User: A proline, set in a loop among glycines and leucines, marks this site on the DUF2511 domain-containing protein from Mycobacterium sp. What does a 71-residue minibinder need here?

The target is: MPVARFLLIVTLSAAACSSAPPPVRAEHLSKESFGGAWPFTPAAGTLTCHMSKGGSITFTPDGSRTTYAVDETADEWSAKEGWHPMTEIALDDPGLPGLKVSERDVVKQGRRICEAAG

The starting binder is: MTPRERLRLRIVGSFLRKVSAYAASFRLIEAQVRAAGGSGAALRKAEGQFARIRKRLEQDYRDLLSDLRAA

Computed backbone of the complex, before any changes:
């Protein structure tokens, strides 16, 4: 048996000076036009991918000054950024008492926004 | 660790935290039922509800993991 202790070697490619992507990319969403499960009590707002913050995904309801953390990366940044927990605006799931409507489809949309930036 | 691998671990962590929160809520309900002299049937119903919630969360998070793409 080889004693293969696989050291994680971080090789930094120094070949390219890449231009910085925009710090955020955003898309306006509404409950009426959204093609998936809508998890928010407000009916519309802006979904944002924060490229400089690990691809954090946030939601800012229309007419609100409050931005809500939607995914786990955003939760980790929320204390520093002043983002509120999504639970403050999460809809109750009528089909599963005690559960909120899943953020799955909105998180998927947010990741598409992040991927479009890169 | 790659950005995709890091995101995968964060999704798993979020799943575990949600399951732990619901499990804690179930344990509180169980204690309340027992303190009130509740029946084994009431406890089994609460257990079934938690099992359904856990199964739905597993499905949601498995889907999120499968939706990941190489960055």
């Amino acid at each position: 048996m080889p004693v293969a202790r696989f050291l994680l070697i971080v090789t930094l490619s120094a070949a390219a000076c890449s231009s910085a992507p925009p710090p955020v990319r955003a898309e306006h969403l509404s409950k009426e036009s959204f093609g998936g499960a809508w998890p928010f009590t407000p009916a519309a707002g802006t979904l944002t991918c924060h490229m400089s913050k690990g691809g954090s995904i946030t939601f800012t309801p229309d007419g609100s000054r409050t931005t809500y953390a939607v995914d786990e990366t955003a939760d980790e940044w929320s204390a520093k950024e002043g983002w509120h927990p999504m639970t403050e605006i999460a809809l109750d799931d009528p089909g599963l008492p005690g559960l909120k409507v899943s953020e799955r489809d909105v998180v998927k949309q947010g990741r598409r926004i992040c991927e479009a930036a890169g | 660790m790659t950005p995709r691998e890091r995101l995968r671990l964060r999704i798993v962590g979020s799943f575990l935290r949600k399951v732990s929160a619901y499990a804690a809520s179930f344990r509180l309900i169980e204690a309340q039922v027992r303190a009130a002299g509740g029946s084994g049937a009431a406890l089994r119903k609460a257990e079934g509800q938690f099992a359904r919630i856990r199964k739905r969360l597993e499905q949601d998070y498995r889907d999120l993991l499968s939706d990941l793409r190489a960055a």

Reply: Everything said here about binding comes from a prediction of the interface, so structures and outcomes alike are computed, not measured. Each step makes substitutions in the best binder so far, the template, and is compared with it.

User: What happens with serine in place of Arg17 and alanine in place of Asp63?

Reply: Computed binding goes down. Each helix loses a charge, but neither design has a reliable placement on the target, so contacts cannot explain the drop.

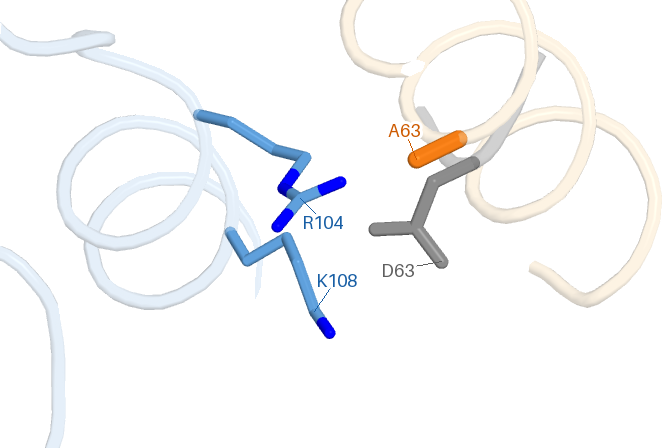
Alanine in place of Asp63, with the old side chain gray, the new one orange, and the target's Arg104 and Lys108 blue. Here and below, any dashes link polar atoms that lie close in one sampled model; the text follows the consensus of the predictions, so the two can differ.

User: And aspartate in place of Ser14?

Reply: It is expected to hurt. The first helix gains a negative charge, which might sit poorly against the site's acidic residues, but without a settled pose that is a guess.

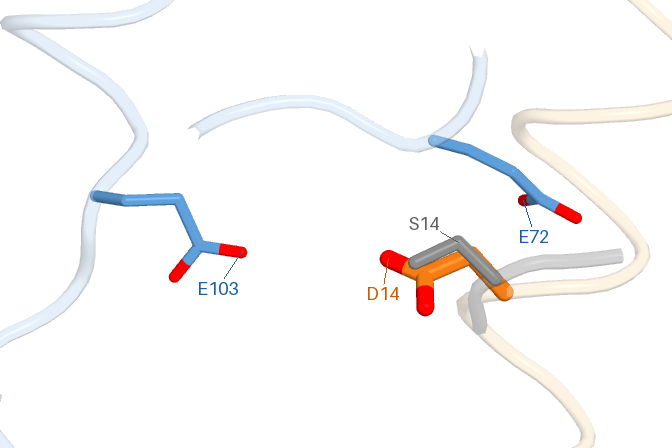
Aspartate in place of Ser14, with the target's Glu72 and Glu103.

User: What about glutamate in place of Asp60?

Reply: The modelled interface deteriorates. This second-helix side chain keeps its charge and grows by one carbon, and the binder's position remains too uncertain to say why that matters.

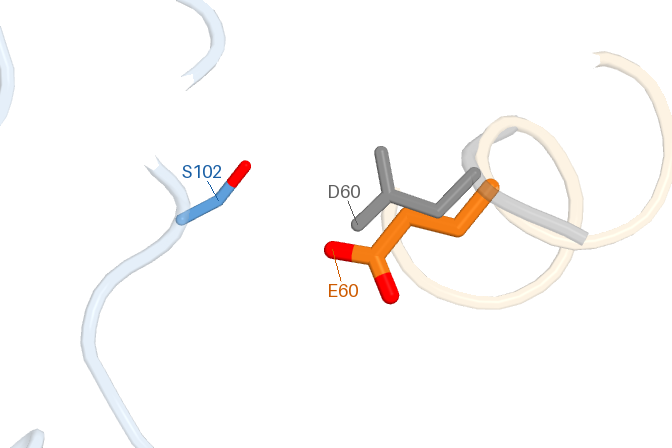
Glutamate in place of Asp60, with the target's Ser102 and the old binder laid onto the new pose.

User: How does tyrosine in place of Arg17 fare?

Reply: Computed binding stays about level. With either a positive charge or an aromatic ring at this first-helix position, no dependable pose emerges, and the template keeps its arginine.

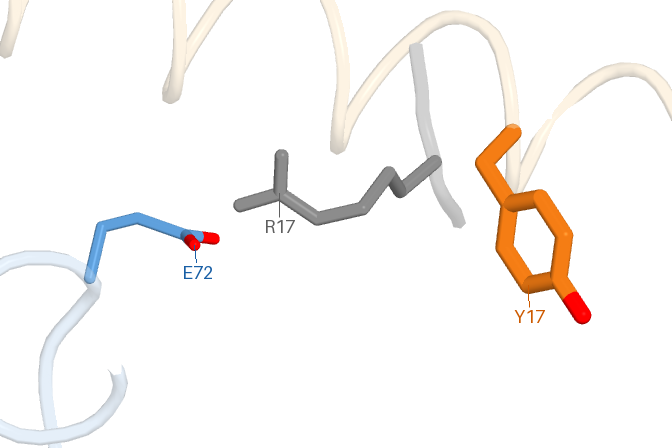
Tyrosine in place of Arg17, with the target's Glu72.

User: What does alanine in place of Leu64 do?

Reply: It is expected to make little difference. The second helix gives up hydrophobic bulk, but there are no trustworthy contacts to compare. Leucine stays.

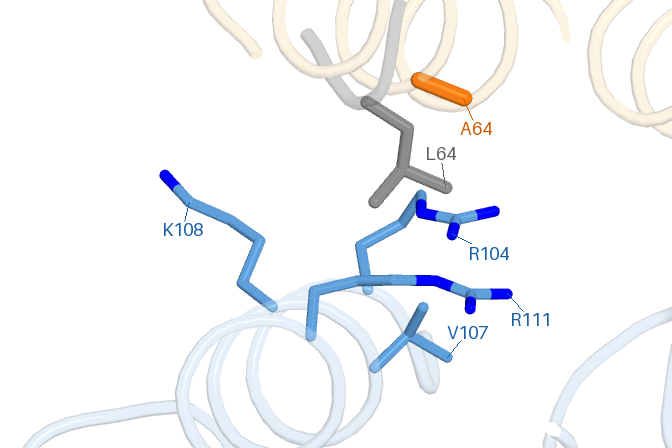
Alanine in place of Leu64, with the target's Arg104, Val107, Lys108 and Arg111.

User: Suppose a step combines leucine in place of Ile11 with lysine in place of Arg56?

Reply: The modelled interface is about as good as before. Both substitutions are conservative, keeping a hydrophobic residue on the first helix and a positive one on the second. The pose is still unresolved, and the starting design remains the template.

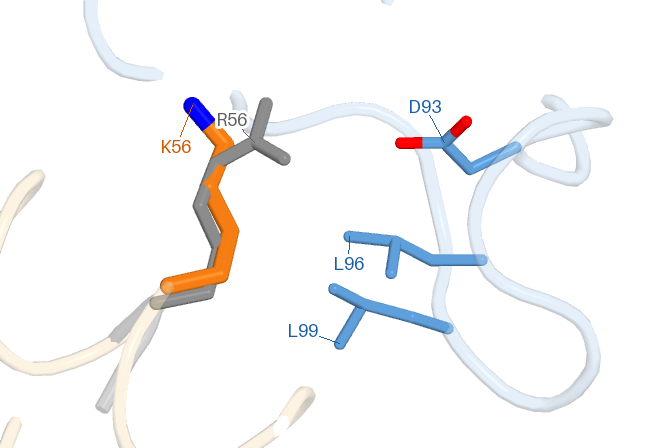
Lysine in place of Arg56, with the target's Asp93, Leu96 and Leu99.

User: What about glutamate in place of both Arg52 and Gln59?

Reply: Computed binding goes up, and the pair enters the template. The binder now takes a definite position, with Glu52 on its second helix resting against the target's Leu96, while its Glu59 finds no consistent partner. Glutamate's carbon stem can lie along a leucine, and the shift toward negative charge may also matter, but neither substitution can be credited alone.

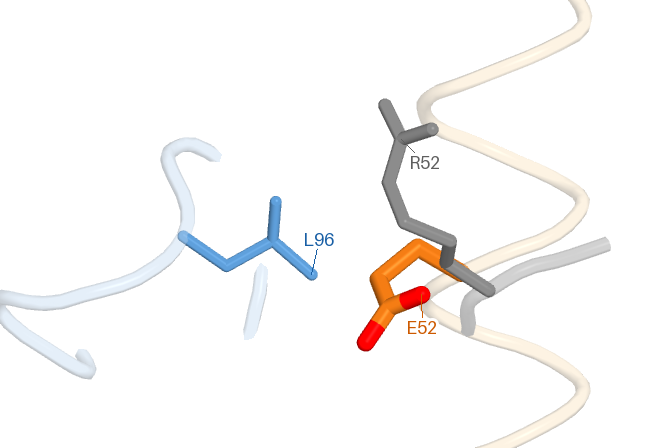
Glutamate in place of Arg52, with the target's Leu96.

User: What follows from glycine in place of Asp67?

Reply: The modelled interface deteriorates sharply. Near the end of the second helix, Asp67 lies against the target's Lys108 and forms a salt bridge with its Arg111. With glycine, the binder has no clear placement. Losing the charge pair is a likely reason, and glycine may also loosen the helix.

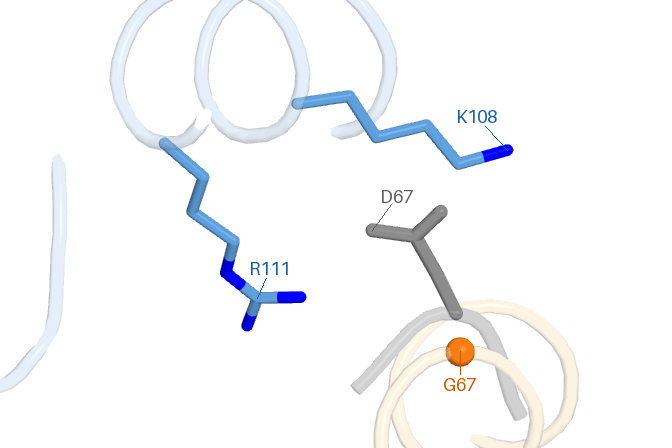
Glycine in place of Asp67, laid onto the earlier pose, with the target's Lys108 and Arg111.

User: And alanine in place of Arg56, together with glutamate in place of Asp60?

Reply: Together they are expected to hurt badly. In the template, Arg56 makes a salt bridge to the target's Asp93 and leans on its Leu99, while the binder's Asp60 hydrogen-bonds to target Ser102 and pairs with target Arg104. The variant's pose is uncertain. Alanine lacks arginine's reach and charge, and a longer acid may miss its partners, though the two effects cannot be separated here.

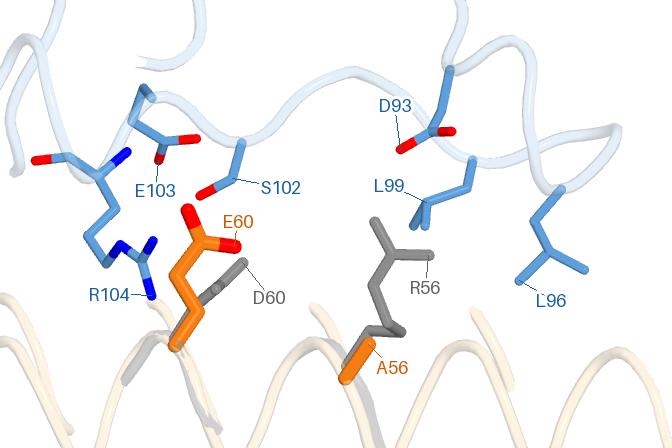
Alanine in place of Arg56 and glutamate in place of Asp60, laid onto the earlier pose, with target residues including Asp93, Leu99, Ser102 and Arg104.

User: How about methionine in place of Leu68?

Reply: Computed binding goes down, and the pose becomes unreliable. Leu68, near the binder's C-terminus, only grazes the target's Arg111, so its contact does little to explain the loss.

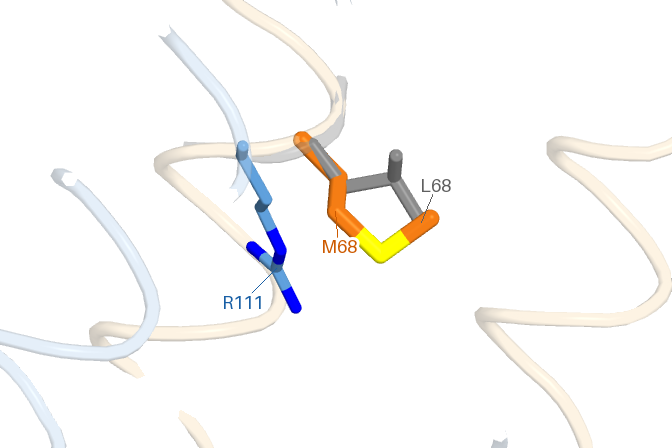
Methionine in place of Leu68, laid onto the earlier pose, with the target's Arg111.

User: What does arginine in place of Gln32 do?

Reply: The modelled interface improves, so Arg32 is carried forward. This first-helix position gains length and a positive charge, yet neither side chain holds a lasting contact with the target at this step. The cause is unclear.

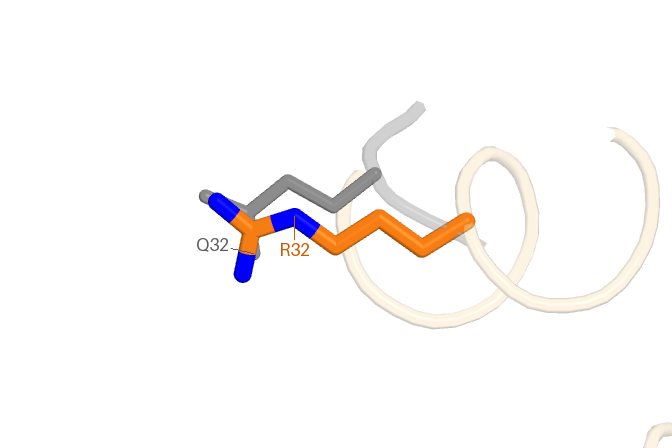
Arginine in place of Gln32, with no target residue close enough to draw.

User: And glutamate in place of Arg10?

Reply: Computed binding goes down steeply. Arg10, on the first helix, lies against the target's Glu76 and forms a salt bridge with it. Reversing the charge probably turns attraction into repulsion, and the variant no longer settles in a definite position.

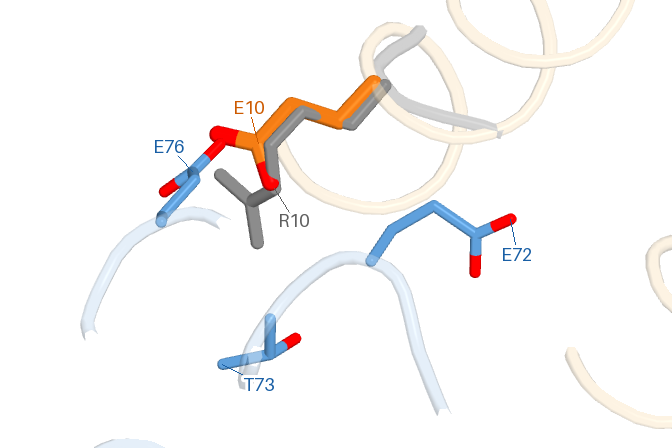
Glutamate in place of Arg10, laid onto the earlier pose, with the target's Glu72, Thr73 and Glu76.

User: What about aspartate in place of Arg56, plus phenylalanine in place of Leu64?

Reply: This step is expected to hurt greatly, and it leaves no reliable pose. An acid replaces the arginine that pairs with the target's Asp93 and touches its Leu99. A rigid ring replaces the leucine that fits against target Arg104 and Val107 and has a backbone hydrogen bond to target Arg111. Repulsion, crowding or both could be responsible.

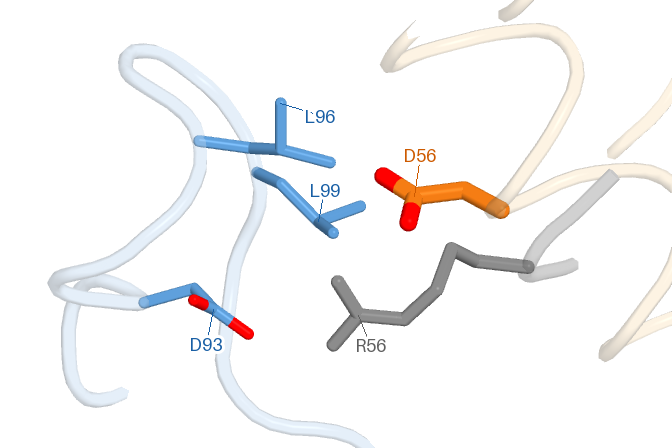
Aspartate in place of Arg56, laid onto the earlier pose, with the target's Asp93, Leu96 and Leu99.

User: How does tryptophan in place of Ile53 fare?

Reply: The modelled interface deteriorates severely. Ile53, on the second helix, nestles against Leu99 in the target's loop, whereas the tryptophan variant cannot be placed with confidence. Both side chains are hydrophobic, which suggests that the larger ring does not fit.

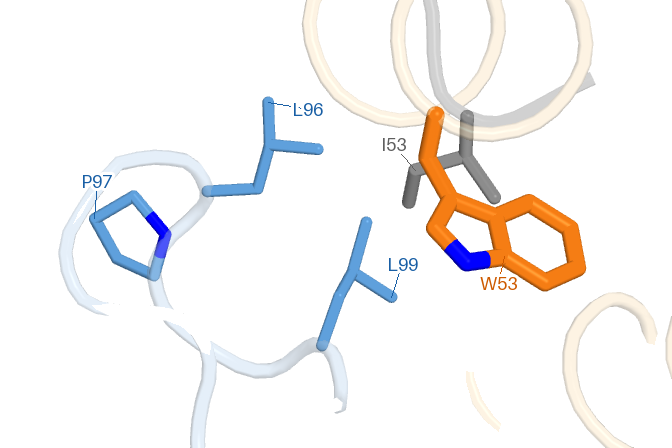
Tryptophan in place of Ile53, with the target's Leu96, Pro97 and Leu99.

User: What does alanine in place of Leu64 do on the current template?

Reply: This time computed binding goes down. Leucine's contacts with the target's Arg104, Val107 and Arg111 give way to a faint brush against its Glu72 and Arg104, and the binder shifts. On its first helix, Arg6, Leu7 and Arg10 gain contacts with target Glu76, Glu72 and Asp75, respectively. On its second, Glu52 leaves target Leu96, Arg56 loses its salt bridge to target Asp93, and Asp63 leaves target Arg104. The same substitution may be neutral in the starting design because there is no settled interface to disturb.

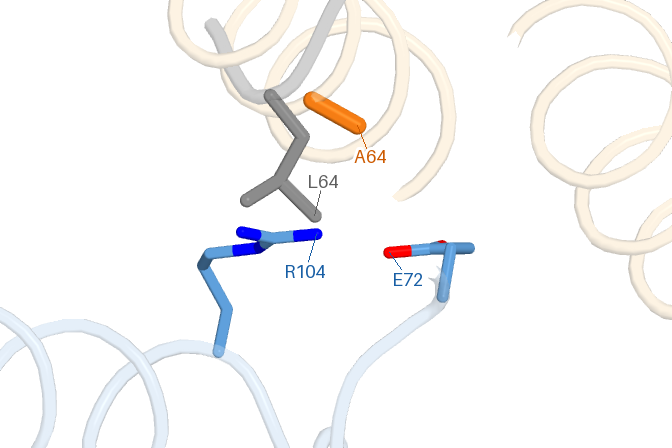
Alanine in place of Leu64, with the target's Glu72 and Arg104 and the old binder laid onto the new pose.

User: And arginine in place of Leu43?

Reply: Computed binding goes up by a wide margin, and Arg43 joins the template. Neither residue at this second-helix position keeps in contact with the target, but the pose moves. The binder's Arg6 gains packing and a salt bridge with target Glu76, and its Leu7 meets target Glu72, while its Asp60 lets go of target Ser102 and Arg104. The benefit appears indirect, perhaps through better seating of the first helix, and the contacts do not show what causes the move.

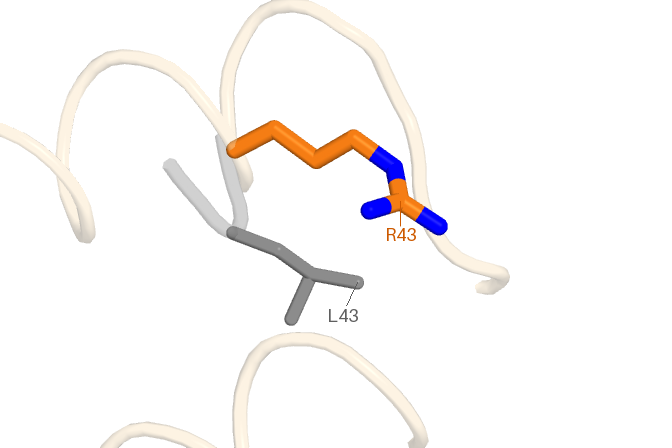
Arginine in place of Leu43, with the old binder laid onto the new pose and no target residue close enough to draw.

User: What happens with tyrosine in place of Glu59?

Reply: The modelled interface holds about steady, so glutamate stays. In the current pose, Glu59 on the second helix rests against the target's Arg104, and tyrosine does the same. That contact apparently needs no negative charge.

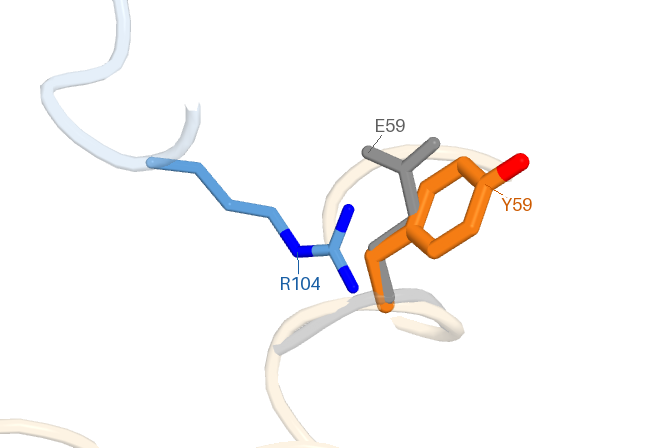
Tyrosine in place of Glu59, with the target's Arg104.

User: How about asparagine in place of Lys18, with phenylalanine in place of Gln49?

Reply: The combination is expected to hurt a great deal. On the first helix, Lys18 has a salt bridge to the target's Glu103, while the shorter, neutral asparagine finds no regular partner. On the second, Gln49 hydrogen-bonds to the backbone of target Gly95 and touches target Leu96. Phenylalanine covers both, along with target Pro97, but cannot make that bond. The binder's Arg56 also trades packing against target Ser102 for target Leu96. The added packing seems not to repay the lost polar interactions, although either substitution could dominate.

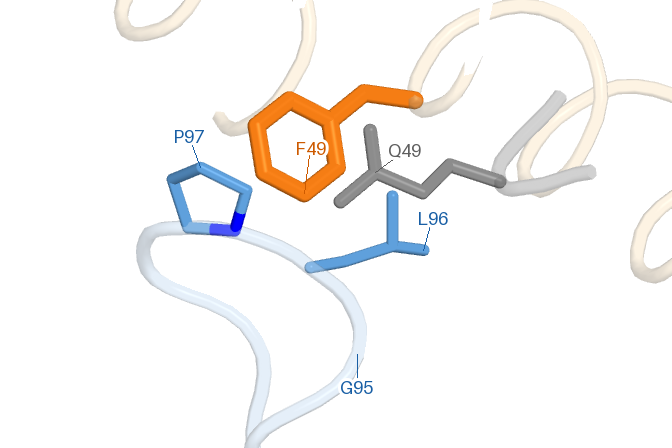
Phenylalanine in place of Gln49, with the target's Gly95, Leu96 and Pro97.

User: Which design comes out best overall?

Reply: It carries arginine in place of Gln32 and Leu43, and glutamate in place of Arg52 and Gln59. Its computed binding is far above that of the start, and its interface is predicted with confidence.

Its sequence is: MTPRERLRLRIVGSFLRKVSAYAASFRLIEARVRAAGGSGAARRKAEGQFAEIRKRLEEDYRDLLSDLRAA

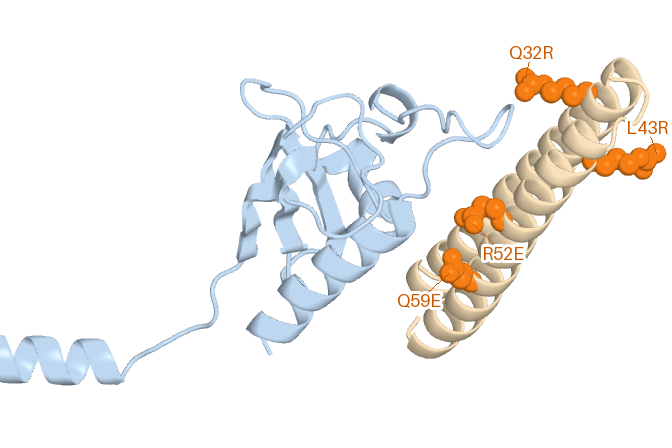
The whole final complex, with the target pale blue, the binder pale orange and the side chains that differ from the start as orange spheres.

User: So what does this target want from a binder?

Reply: The predictions favor positive side chains facing the target's acids: binder Arg6 and Arg10 at target Glu76, binder Lys18 at target Glu103, and binder Arg56 at target Asp93. The target's Glu72 takes packing from the binder's Leu7 and Ile11 and a hydrogen bond from its small, neutral Ser14.

Around the target's Leu96, Pro97 and Leu99, they favor close packing, supplied by the binder's Tyr22, Leu28, Ile29, Arg32, Glu52 and medium-sized Ile53. The binder's polar Ser25 and Gln49 add hydrogen bonds to that loop's backbone. Farther along the second helix, they favor acids, with binder Asp63 pairing with target Arg104 and binder Asp67 with target Arg111. Many of these roles rest on the modelled structure, without a substitution that isolates them. Away from the interface, arginine is preferred to leucine at binder position 43.

The predictions argue most clearly against reversing the binder's charge at position 10, putting tryptophan at 53 or putting glycine at 67. From paired substitutions, and so less certainly, they also disfavor giving up the positive charges at 18 and 56 or the hydrogen bond at 49.